# Mutating a minibinder against a Catellatospora DUF4304 protein

The target was the DUF4304 domain-containing protein from Catellatospora.

Target sequence: MERLVRRAYLDMIKTILAPPLRERGFVRSHGTFRRIDEYGDATLLDIQGSMGSGINESMFYVNVGVSTSRWLRFREAQFGDARFRSHPTASDARWHGRLRPPPEHSDGMPWTDRWSIRTVETADLCGAALRQALEHVALTASASWLAYCRRIEQALLERNADEVVRLCEQRPRRPDTLKGIDQLDRITDAEHFYARWLLDGALP

Starting binder: SRFRRRFSDFFDNFDEYEFVFELIFYLLVLGLKDEAIELIKEFLEEAKDSGDNNDDKKEFLKALKALLSFLED

Here is the predicted structure of the unmutated complex.
């Protein structure tokens, strides 16, 4: 017996999310919408099913990631895995987070990042809300973060310390509806190794 | 200080403390160790005036103090 709510959730992704994302240059494979430009810079969207889903409720996370080509090359070098460049996911990205649902499309918990579809009738309403949040919050924030990442890389490669300080002081703020999922330990290791890797590769 | 004091509003919102380590490590990679030390000391001094004392802030300050001790060694 097919689960009607789960089918409505999958149809929402296929019919409401995928077409406008395709028009914006995203290609979907292995559960990830990827937009990789001519320089190899990536914008990544994962619609990740939650283990809390059941027969009458489809719950999911919306993961957003952005990265320059250089960061993905660093990750490939670090782990010896070409998939970081060819098929990155949001968690592989330089900057990533989770898009929070509005209360009416949430799991009902405080400060939740988990979306919920509880009926076939509300699946399209949830899809429209998600499309709106992707277009007006997640993709706008992703563009700002990608621009920042590009500028920081250039300033580091030029060894322009004044510009590095200026850019860090003007670092894009995370929108309230886009929750960060980084932990302090990951940030300090990644920042240290990436910046060294970047400048070691630029030595004359 | 070489840096402007625009960081004073930072300590009421520790969701964005990742920026501090990013800047510190960029300064270190560029060979600006004294500037990185000065920045760490300014953050630690301003953190004394913050009213929020959650576990994430405590772990952040502990990591920052450890880094300072390492750099001054």
């Amino acid at each position: 017996m097919e689960r009607l709510v789960r089918r409505a959730y999958l149809d929402m992704i296929k019919t409401i999310l995928a077409p406008p994302l395709r028009e914006r240059g995203f290609v979907r494979s292995h559960g990830t919408f990827r937009r990789i430009d001519e320089y190899g810079d990536a914008t990544l969207l994962d619609i990740q099913g939650s283990m809390g889903s059941g027969i009458n409720e489809s719950m999911f996370y919306v993961n957003v990631g952005v990265s320059t080509s250089r960061w993905l090359r660093f990750r490939e070098a670090q782990f010896g895995d070409a998939r970081f460049r060819s098929h990155p996911t949001a968690s592989d990205a330089r900057w990533h987070g989770r898009l929070r649902p509005p209360p009416e499309h949430s799991d009902g918990m405080p400060w939740t990042d988990r979306w919920s579809i509880r009926t076939v009738e509300t699946a399209d309403l949830c899809g429209a809300a998600l499309r709106q949040a992707l277009e007006h919050v997640a993709l706008t924030a992703s563009a700002s973060w990608l621009a920042y990442c590009r500028r920081i890389e250039q300033a580091l490669l030029e060894r322009n310390a004044d510009e590095v300080v200026r850019l860090c002081e003007q670092r894009p703020r995370r929108p309230d509806t886009l929750k960060g999922i980084d932990q302090l330990d990951r940030i300090t290791d990644a920042e240290h190794f990436y910046a060294r890797w970047l400048l070691d590769g630029a030595l004359p | 200080s070489r840096f402007r004091r625009r960081f004073s509003d930072f300590f009421d919102n520790f969701d964005e403390y990742e920026f501090v380590f990013e800047l510190i490590f960029y300064l270190l990679v560029l060979g600006l160790k004294d500037e990185a030390i000065e920045l760490i000391k300014e953050f630690l001094e301003e953190a004394k005036d913050s009213g929020d004392n959650n576990d994430d802030k405590k772990e952040f300050l502990k990591a920052l103090k450890a880094l300072l001790s390492f750099l001054e060694d």

All structures and binding outcomes here are computed predictions, with no measured affinities behind them.

## Design 1: phenylalanine 3 to tyrosine

In the starting binder, the first reference, loop residue Phe3 rested against target Val165. With tyrosine, the modelled interaction was about as strong, and the reference stayed. Tyr3 only grazed Val165, while binder Arg6 gained a salt bridge to target Glu169, perhaps compensating.

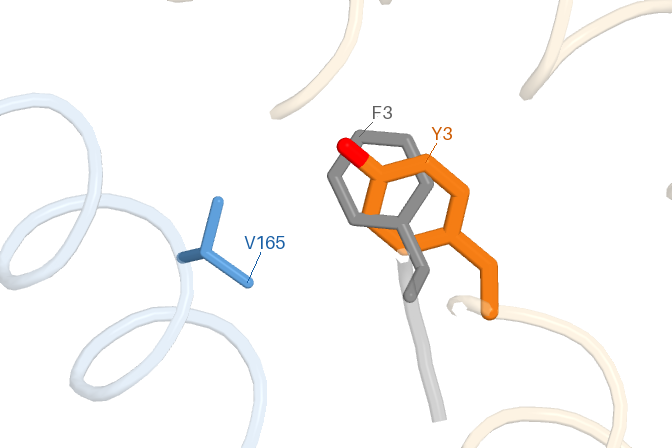
Phenylalanine 3 to tyrosine beside target Val165, with the old side chain gray, the new one orange and the target blue. Dashes in these pictures mark polar contacts in a single prediction; the description keeps to bonds found in a majority of the models.

## Design 2: glutamate 22 to valine, leucine 30 to methionine

On the binder's first helix, Glu22 formed salt bridges with target Arg94 and Arg171 and a hydrogen bond with Tyr148, despite lying against the like-charged Glu191. Binder Leu30 contacted target Leu156, Arg159, Ala161 and Val164.

The modelled interaction became far weaker, and the pair was dropped. No reliable binding arrangement emerged. Valine cannot replace a carboxylate's polar bonds, a plausible cause, although methionine may have contributed.

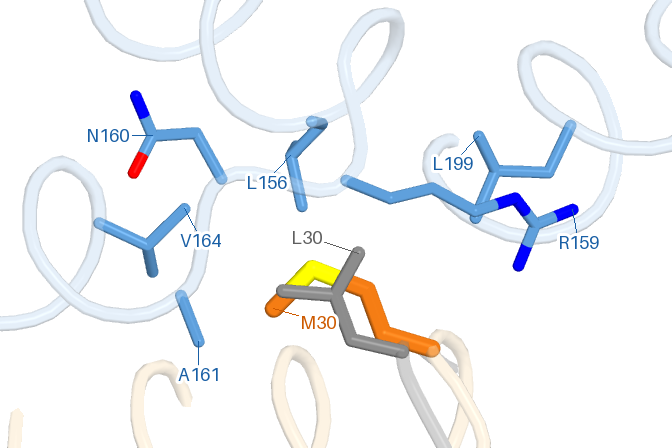
Leucine 30 to methionine among target Leu156, Arg159, Ala161 and Val164.

## Design 3: arginine 4 to glutamate, phenylalanine 7 to tyrosine

In the binder's opening loop, Arg4 brushed target Glu169 and Phe7 had no consistent partner. Predicted strength held level, leaving the reference in place. Both new residues only skimmed Glu169, probably too loosely for charge reversal or a hydroxyl to matter.

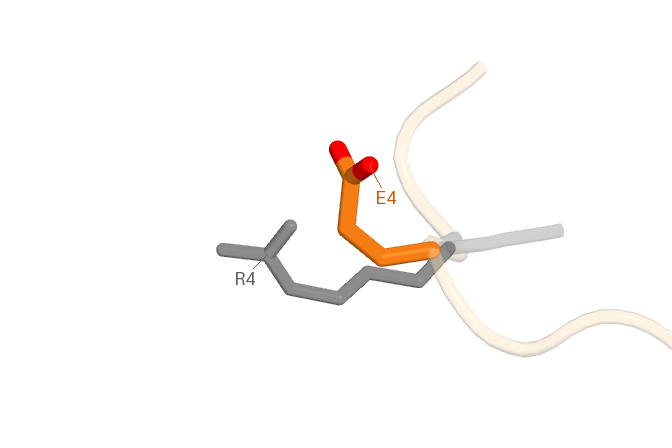
Arginine 4 to glutamate, with no target residue near enough to draw.

## Design 4: valine 29 to glutamine

Val29, on the binder's first helix, nestled against target Ala195, Arg196 and Leu199. This single mutation greatly weakened the modelled interaction and was discarded. The binder could no longer be placed with confidence. A long polar amide probably suits this largely nonpolar patch much less than compact valine does.

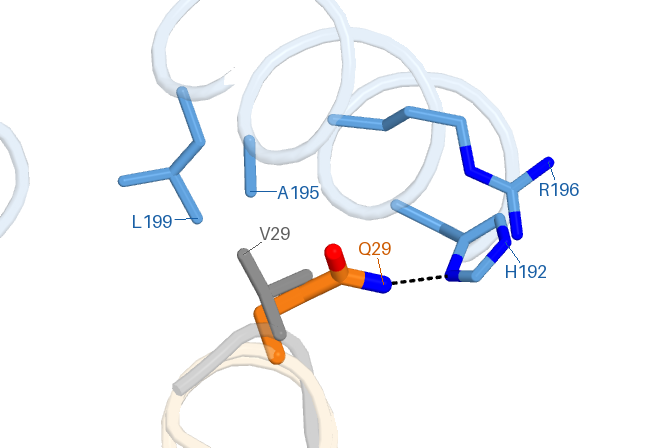
Valine 29 to glutamine near target His192, Ala195, Arg196 and Leu199.

## Design 5: arginine 6 to phenylalanine, phenylalanine 19 to asparagine

Binder loop residue Arg6 hydrogen-bonded to the backbone of target Glu169, and Phe19 on the first helix lay against target Cys168 and Glu169. The modelled interaction was essentially unchanged, so neither mutation was kept. Phe6 now covered Cys168 and Glu169, and Asn19 hydrogen-bonded to target Arg171. One ring may have stood in for the other.

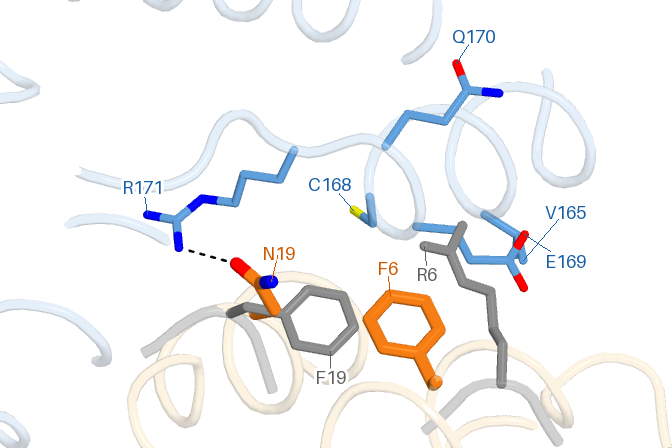
Arginine 6 to phenylalanine and phenylalanine 19 to asparagine near target Cys168, Glu169 and Arg171.

## Design 6: tyrosine 17 to leucine, glutamate 59 to tyrosine

Binder loop residue Tyr17 made no lasting target contact, and Glu59 on the third helix just reached target Leu184. Predicted binding stayed about the same, as did the reference. Leu17 remained unengaged and Tyr59 merely brushed Leu184, suggesting that both positions were peripheral.

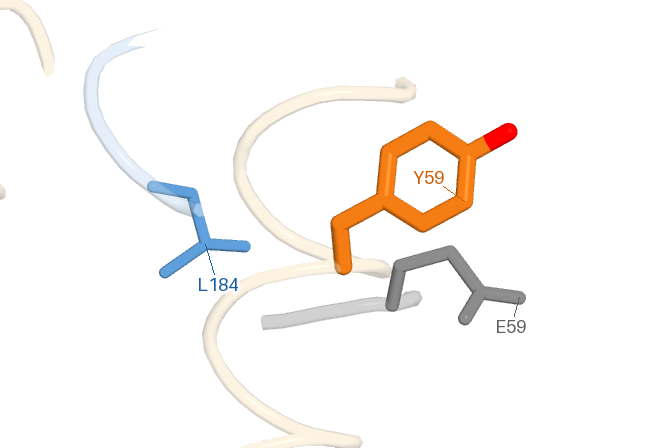
Glutamate 59 to tyrosine beside target Leu184.

## Design 7: glutamate 18 to valine

Glu18, on the binder's first helix, paired with the charge of target Arg171 and touched Ile187. Valine left the modelled interaction comparable and was not adopted. It retained only the Ile187 contact, so the salt bridge appeared dispensable here.

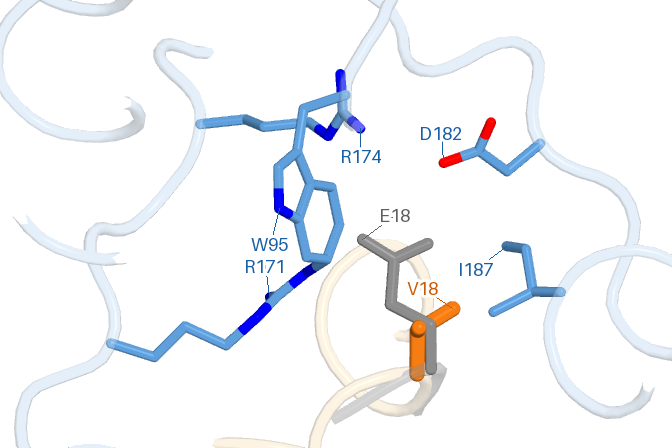
Glutamate 18 to valine near target Arg171, Arg174, Asp182 and Ile187.

## Design 8: phenylalanine 25 to tyrosine, alanine 63 to lysine

Phe25 on the binder's first helix lay along target Thr188, Glu191 and His192, while Ala63 on its third helix scarcely reached target Leu184. The modelled interaction got stronger, and this design became the reference.

Tyr25 kept Thr188 and His192, Lys63 settled against Leu184, and binder Phe3 left target Val165. Lysine's long hydrocarbon stem may have supplied reach, or tyrosine's hydroxyl may have suited its polar surroundings; the effects were not separated.

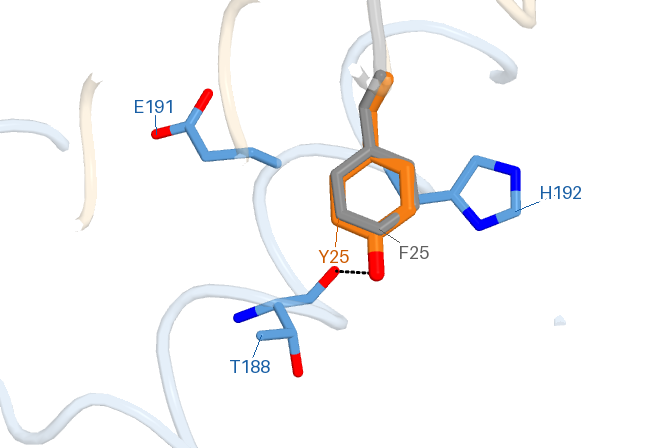
Phenylalanine 25 to tyrosine beside target Thr188, Glu191 and His192.

## Design 9: glutamate 16 to arginine, valine 29 to isoleucine

In the new reference, binder loop residue Glu16 formed a salt bridge with target Arg171, and Val29 still met target Ala195, Arg196 and Leu199. A weaker modelled interaction resulted, and the pair was set aside.

Arg16 sat near the like-charged target Arg173, Ile29 additionally reached target His192, and binder Phe21 lost target Thr188. Charge repulsion, crowding by isoleucine or both could explain the decline.

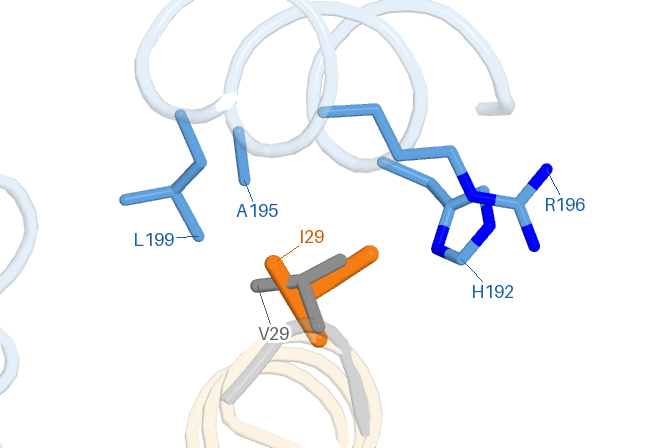
Valine 29 to isoleucine among target His192, Ala195, Arg196 and Leu199.

## Design 10: glutamate 18 to methionine, leucine 30 to isoleucine

Binder Glu18 now had salt bridges to target Arg171 and Arg174, and Leu30 touched target Leu156, Arg159 and Ala161. The modelled interaction weakened, so the reference stood.

Met18 lay against target Leu184 and Ile187, Ile30 missed Leu156, and binder Glu16 also lost its bridge to Arg171. The combined loss of charge pairs may have mattered, though valine had earlier been tolerated at position 18.

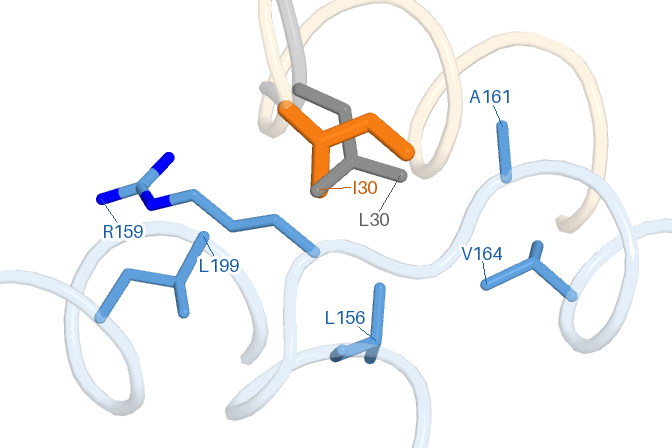
Leucine 30 to isoleucine near target Leu156, Arg159 and Ala161.

## Design 11: valine 29 to threonine, phenylalanine 60 to methionine

Binder Val29 sat against target Ala195, Arg196 and Leu199, and Phe60 on the third helix against target Leu184. Predicted binding was much weaker, and neither mutation was retained. Thr29 kept valine's neighbors, while Met60 had no stable partner. Placing a hydroxyl in a nonpolar patch may have been costly, but the lost ring could share responsibility.

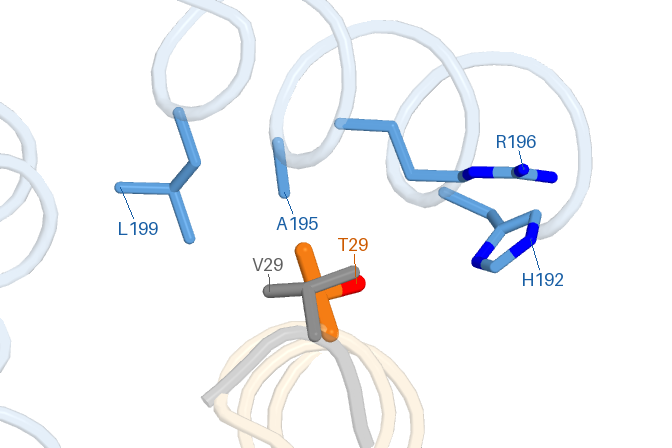
Valine 29 to threonine among target His192, Ala195, Arg196 and Leu199.

## Design 12: phenylalanine 19 to glycine

Phe19, on the binder's first helix, leaned on target Cys168 and Arg171. Removing its side chain strengthened the modelled interaction, giving a new reference.

Gly19 hardly reached Arg171, binder Glu22 gained packing against target Tyr148, and binder Phe7 lost target Glu169. The ring may have hindered the helix from seating, although the contacts alone do not establish why glycine helped.

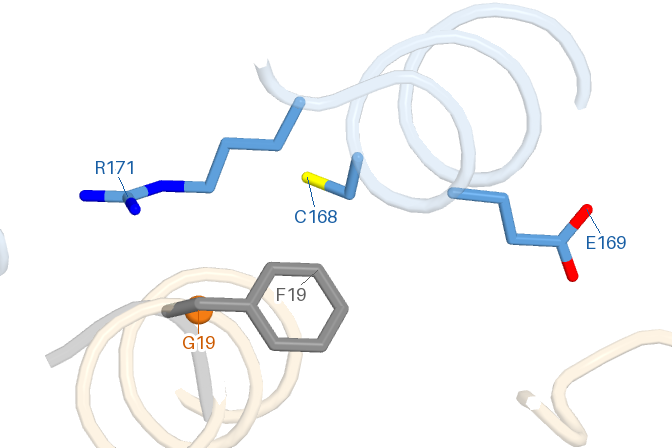
Phenylalanine 19 to glycine near target Cys168, Glu169 and Arg171.

## Design 13: arginine 6 to phenylalanine

Binder Arg6 had no persistent target contact in this reference. The mutation made little difference to the modelled interaction and was not carried forward. Phe6 rested on target Cys168 and Glu169, contacts that apparently added little.

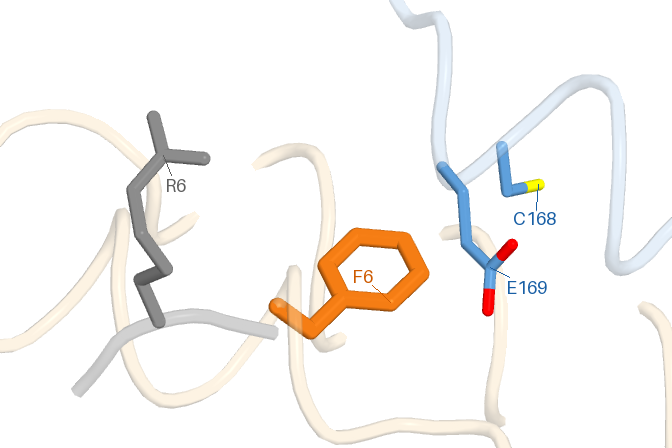
Arginine 6 to phenylalanine near target Cys168 and Glu169, with the old binder overlaid on the new pose.

## Design 14: leucine 23 to alanine, leucine 30 to isoleucine

On the binder's first helix, Leu23 touched target Val165 and Cys168, and Leu30 touched target Leu156, Arg159 and Ala161. Together the mutations made the modelled interaction stronger, and both entered the reference.

Ala23 kept Cys168, and Ile30 kept leucine's partners. In the binder's loop, Phe3 gained target Ala161 and Asp162, and Arg6 gained target Val165; elsewhere, binder Phe60 left target Leu184. Trimming position 23 may have made room for the loop, but neither mutation was tested alone.

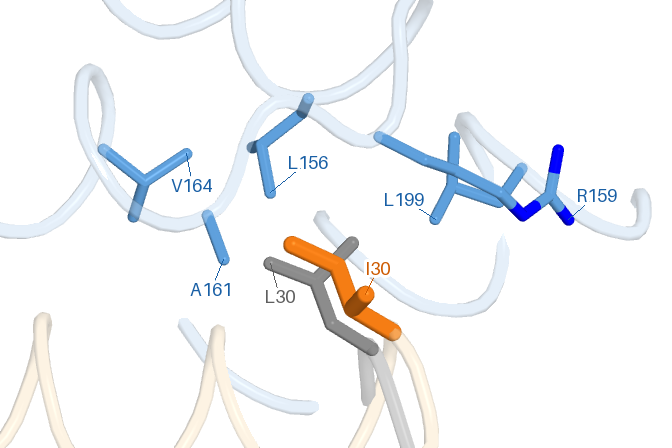
Leucine 30 to isoleucine beside target Leu156, Arg159 and Ala161.

## Design 15: arginine 6 to phenylalanine, asparagine 13 to glutamate

Binder Arg6 now lay against target Val165 and formed a salt bridge with Glu169, while binder loop residue Asn13 grazed target Arg173. The modelled interaction got far weaker, and the design was rejected.

The binder shifted, with Phe6 on target Cys168 and Glu13 unengaged. Binder Phe3 lost target Ala161 and Asp162, and Phe7 lost Cys168. Disturbing this loop may have outweighed new salt bridges elsewhere.

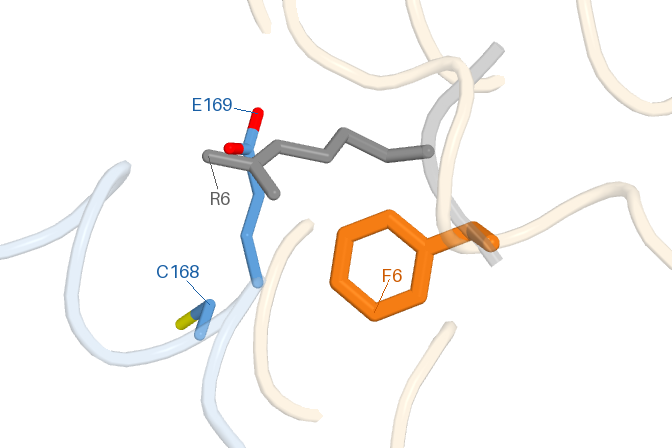
Arginine 6 to phenylalanine by target Cys168 and Glu169, with the old binder superimposed on the new pose.

## Design 16: aspartate 9 to lysine, phenylalanine 21 to valine

Neither Asp9 in the binder's loop nor Phe21 on its first helix consistently touched the target. Predicted binding weakened sharply, and the reference was kept.

Lys9 remained unengaged and Val21 brushed target Ile187. The binder moved, however: its Arg2 and Phe3 lost target Asp162, and its Arg4 approached the like-charged target Arg196. Direct contacts at the mutated positions do not explain this; altered loop charge or internal packing might.

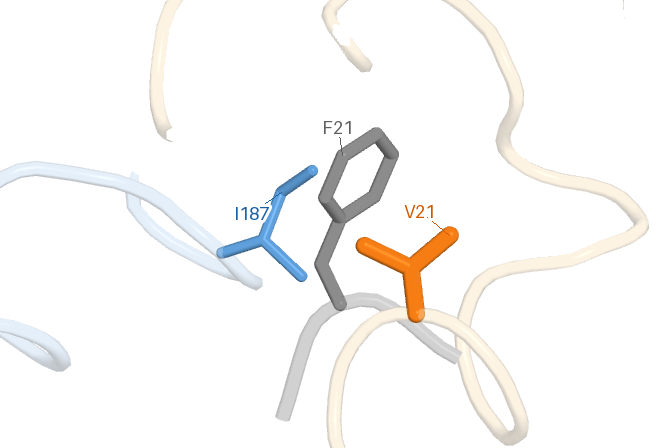
Phenylalanine 21 to valine beside target Ile187.

## Design 17: arginine 6 to phenylalanine, glutamate 59 to histidine

Binder Arg6 engaged target Val165 and Glu169, whereas Glu59 on the third helix had no regular partner. The pair gave a much weaker modelled interaction and was dropped.

Phe6 contacted target Cys168 and Glu169, and His59 skimmed target Leu184 and Asp185. Binder Phe3 again lost target Ala161 and Asp162, and Phe7 lost Cys168, pointing to loop disruption without excluding an effect of histidine.

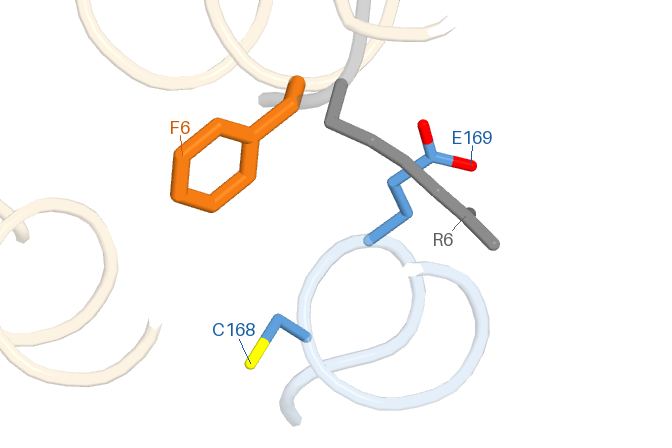
Arginine 6 to phenylalanine near target Cys168 and Glu169, with the old binder laid over the new pose.

## Design 18: arginine 6 to phenylalanine, glutamate 18 to isoleucine

Binder Arg6 and Glu18 formed salt bridges with target Glu169 and Arg171, respectively. With both replaced, the modelled interaction was far weaker, and the reference remained.

Phe6 touched target Val165, Cys168 and Glu169, and Ile18 touched target Arg171 and Ile187. Both bridges were gone, and binder Phe7 lost its packing and its backbone hydrogen bond to Glu169. Phenylalanine at position 6, tolerated earlier, probably competed with Phe7 once the loop had docked, although it always had a partner mutation in this background.

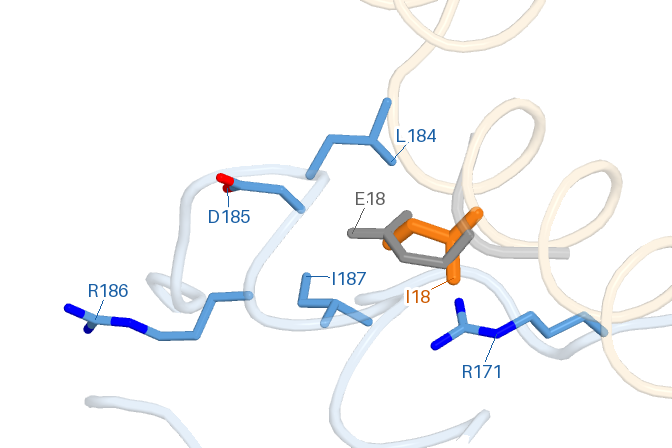
Glutamate 18 to isoleucine near target Arg171, Leu184 and Ile187.

## The final design

Design 14 was best overall, with a far stronger modelled interaction than the start. It carried phenylalanine 19 to glycine, leucine 23 to alanine, phenylalanine 25 to tyrosine, leucine 30 to isoleucine and alanine 63 to lysine.

Final binder: SRFRRRFSDFFDNFDEYEGVFEAIYYLLVIGLKDEAIELIKEFLEEAKDSGDNNDDKKEFLKKLKALLSFLED

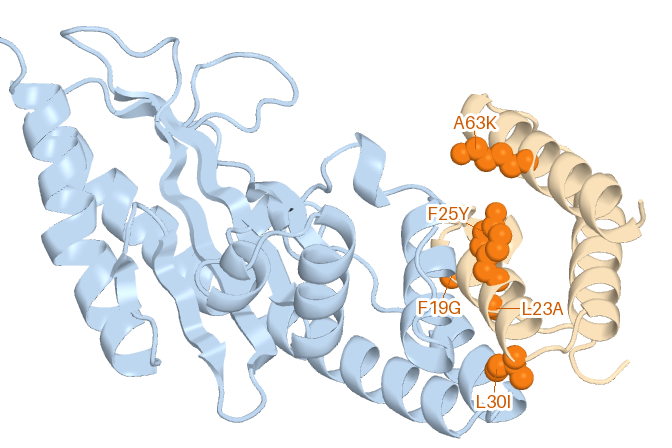
The final complex, with the target pale blue, the binder pale orange and side chains that differ from the start as orange spheres.

## What the predictions favor

The predictions favor an interface carried by the binder's first helix. Its Glu22 offered a carboxylate to target Arg94, Arg171 and Tyr148. Its Tyr26, never mutated, hydrogen-bonded to target Arg94 and set its ring among target Ile152, Leu156, Val164, Cys168 and Ala195. Compact, nonpolar valine suited binder position 29, with leucine or isoleucine at 30. Small residues were favored at 19 and, alongside Ile30, at 23, while Tyr25 and Lys63 were favored as a pair.

With that helix trimmed, the predictions also favor preserving the binder's opening loop, where Arg2 and Arg6 paired with target Asp162 and Glu169, and Phe3 and Phe7 supplied aromatic packing. They argue against glutamine at binder position 29. Less certainly, because the mutations came in pairs, they disfavor threonine or isoleucine there, removal of the acid at 22, a positive charge at 16, joint replacement of Asp9 and Phe21, and phenylalanine at 6 once the loop lies against the target.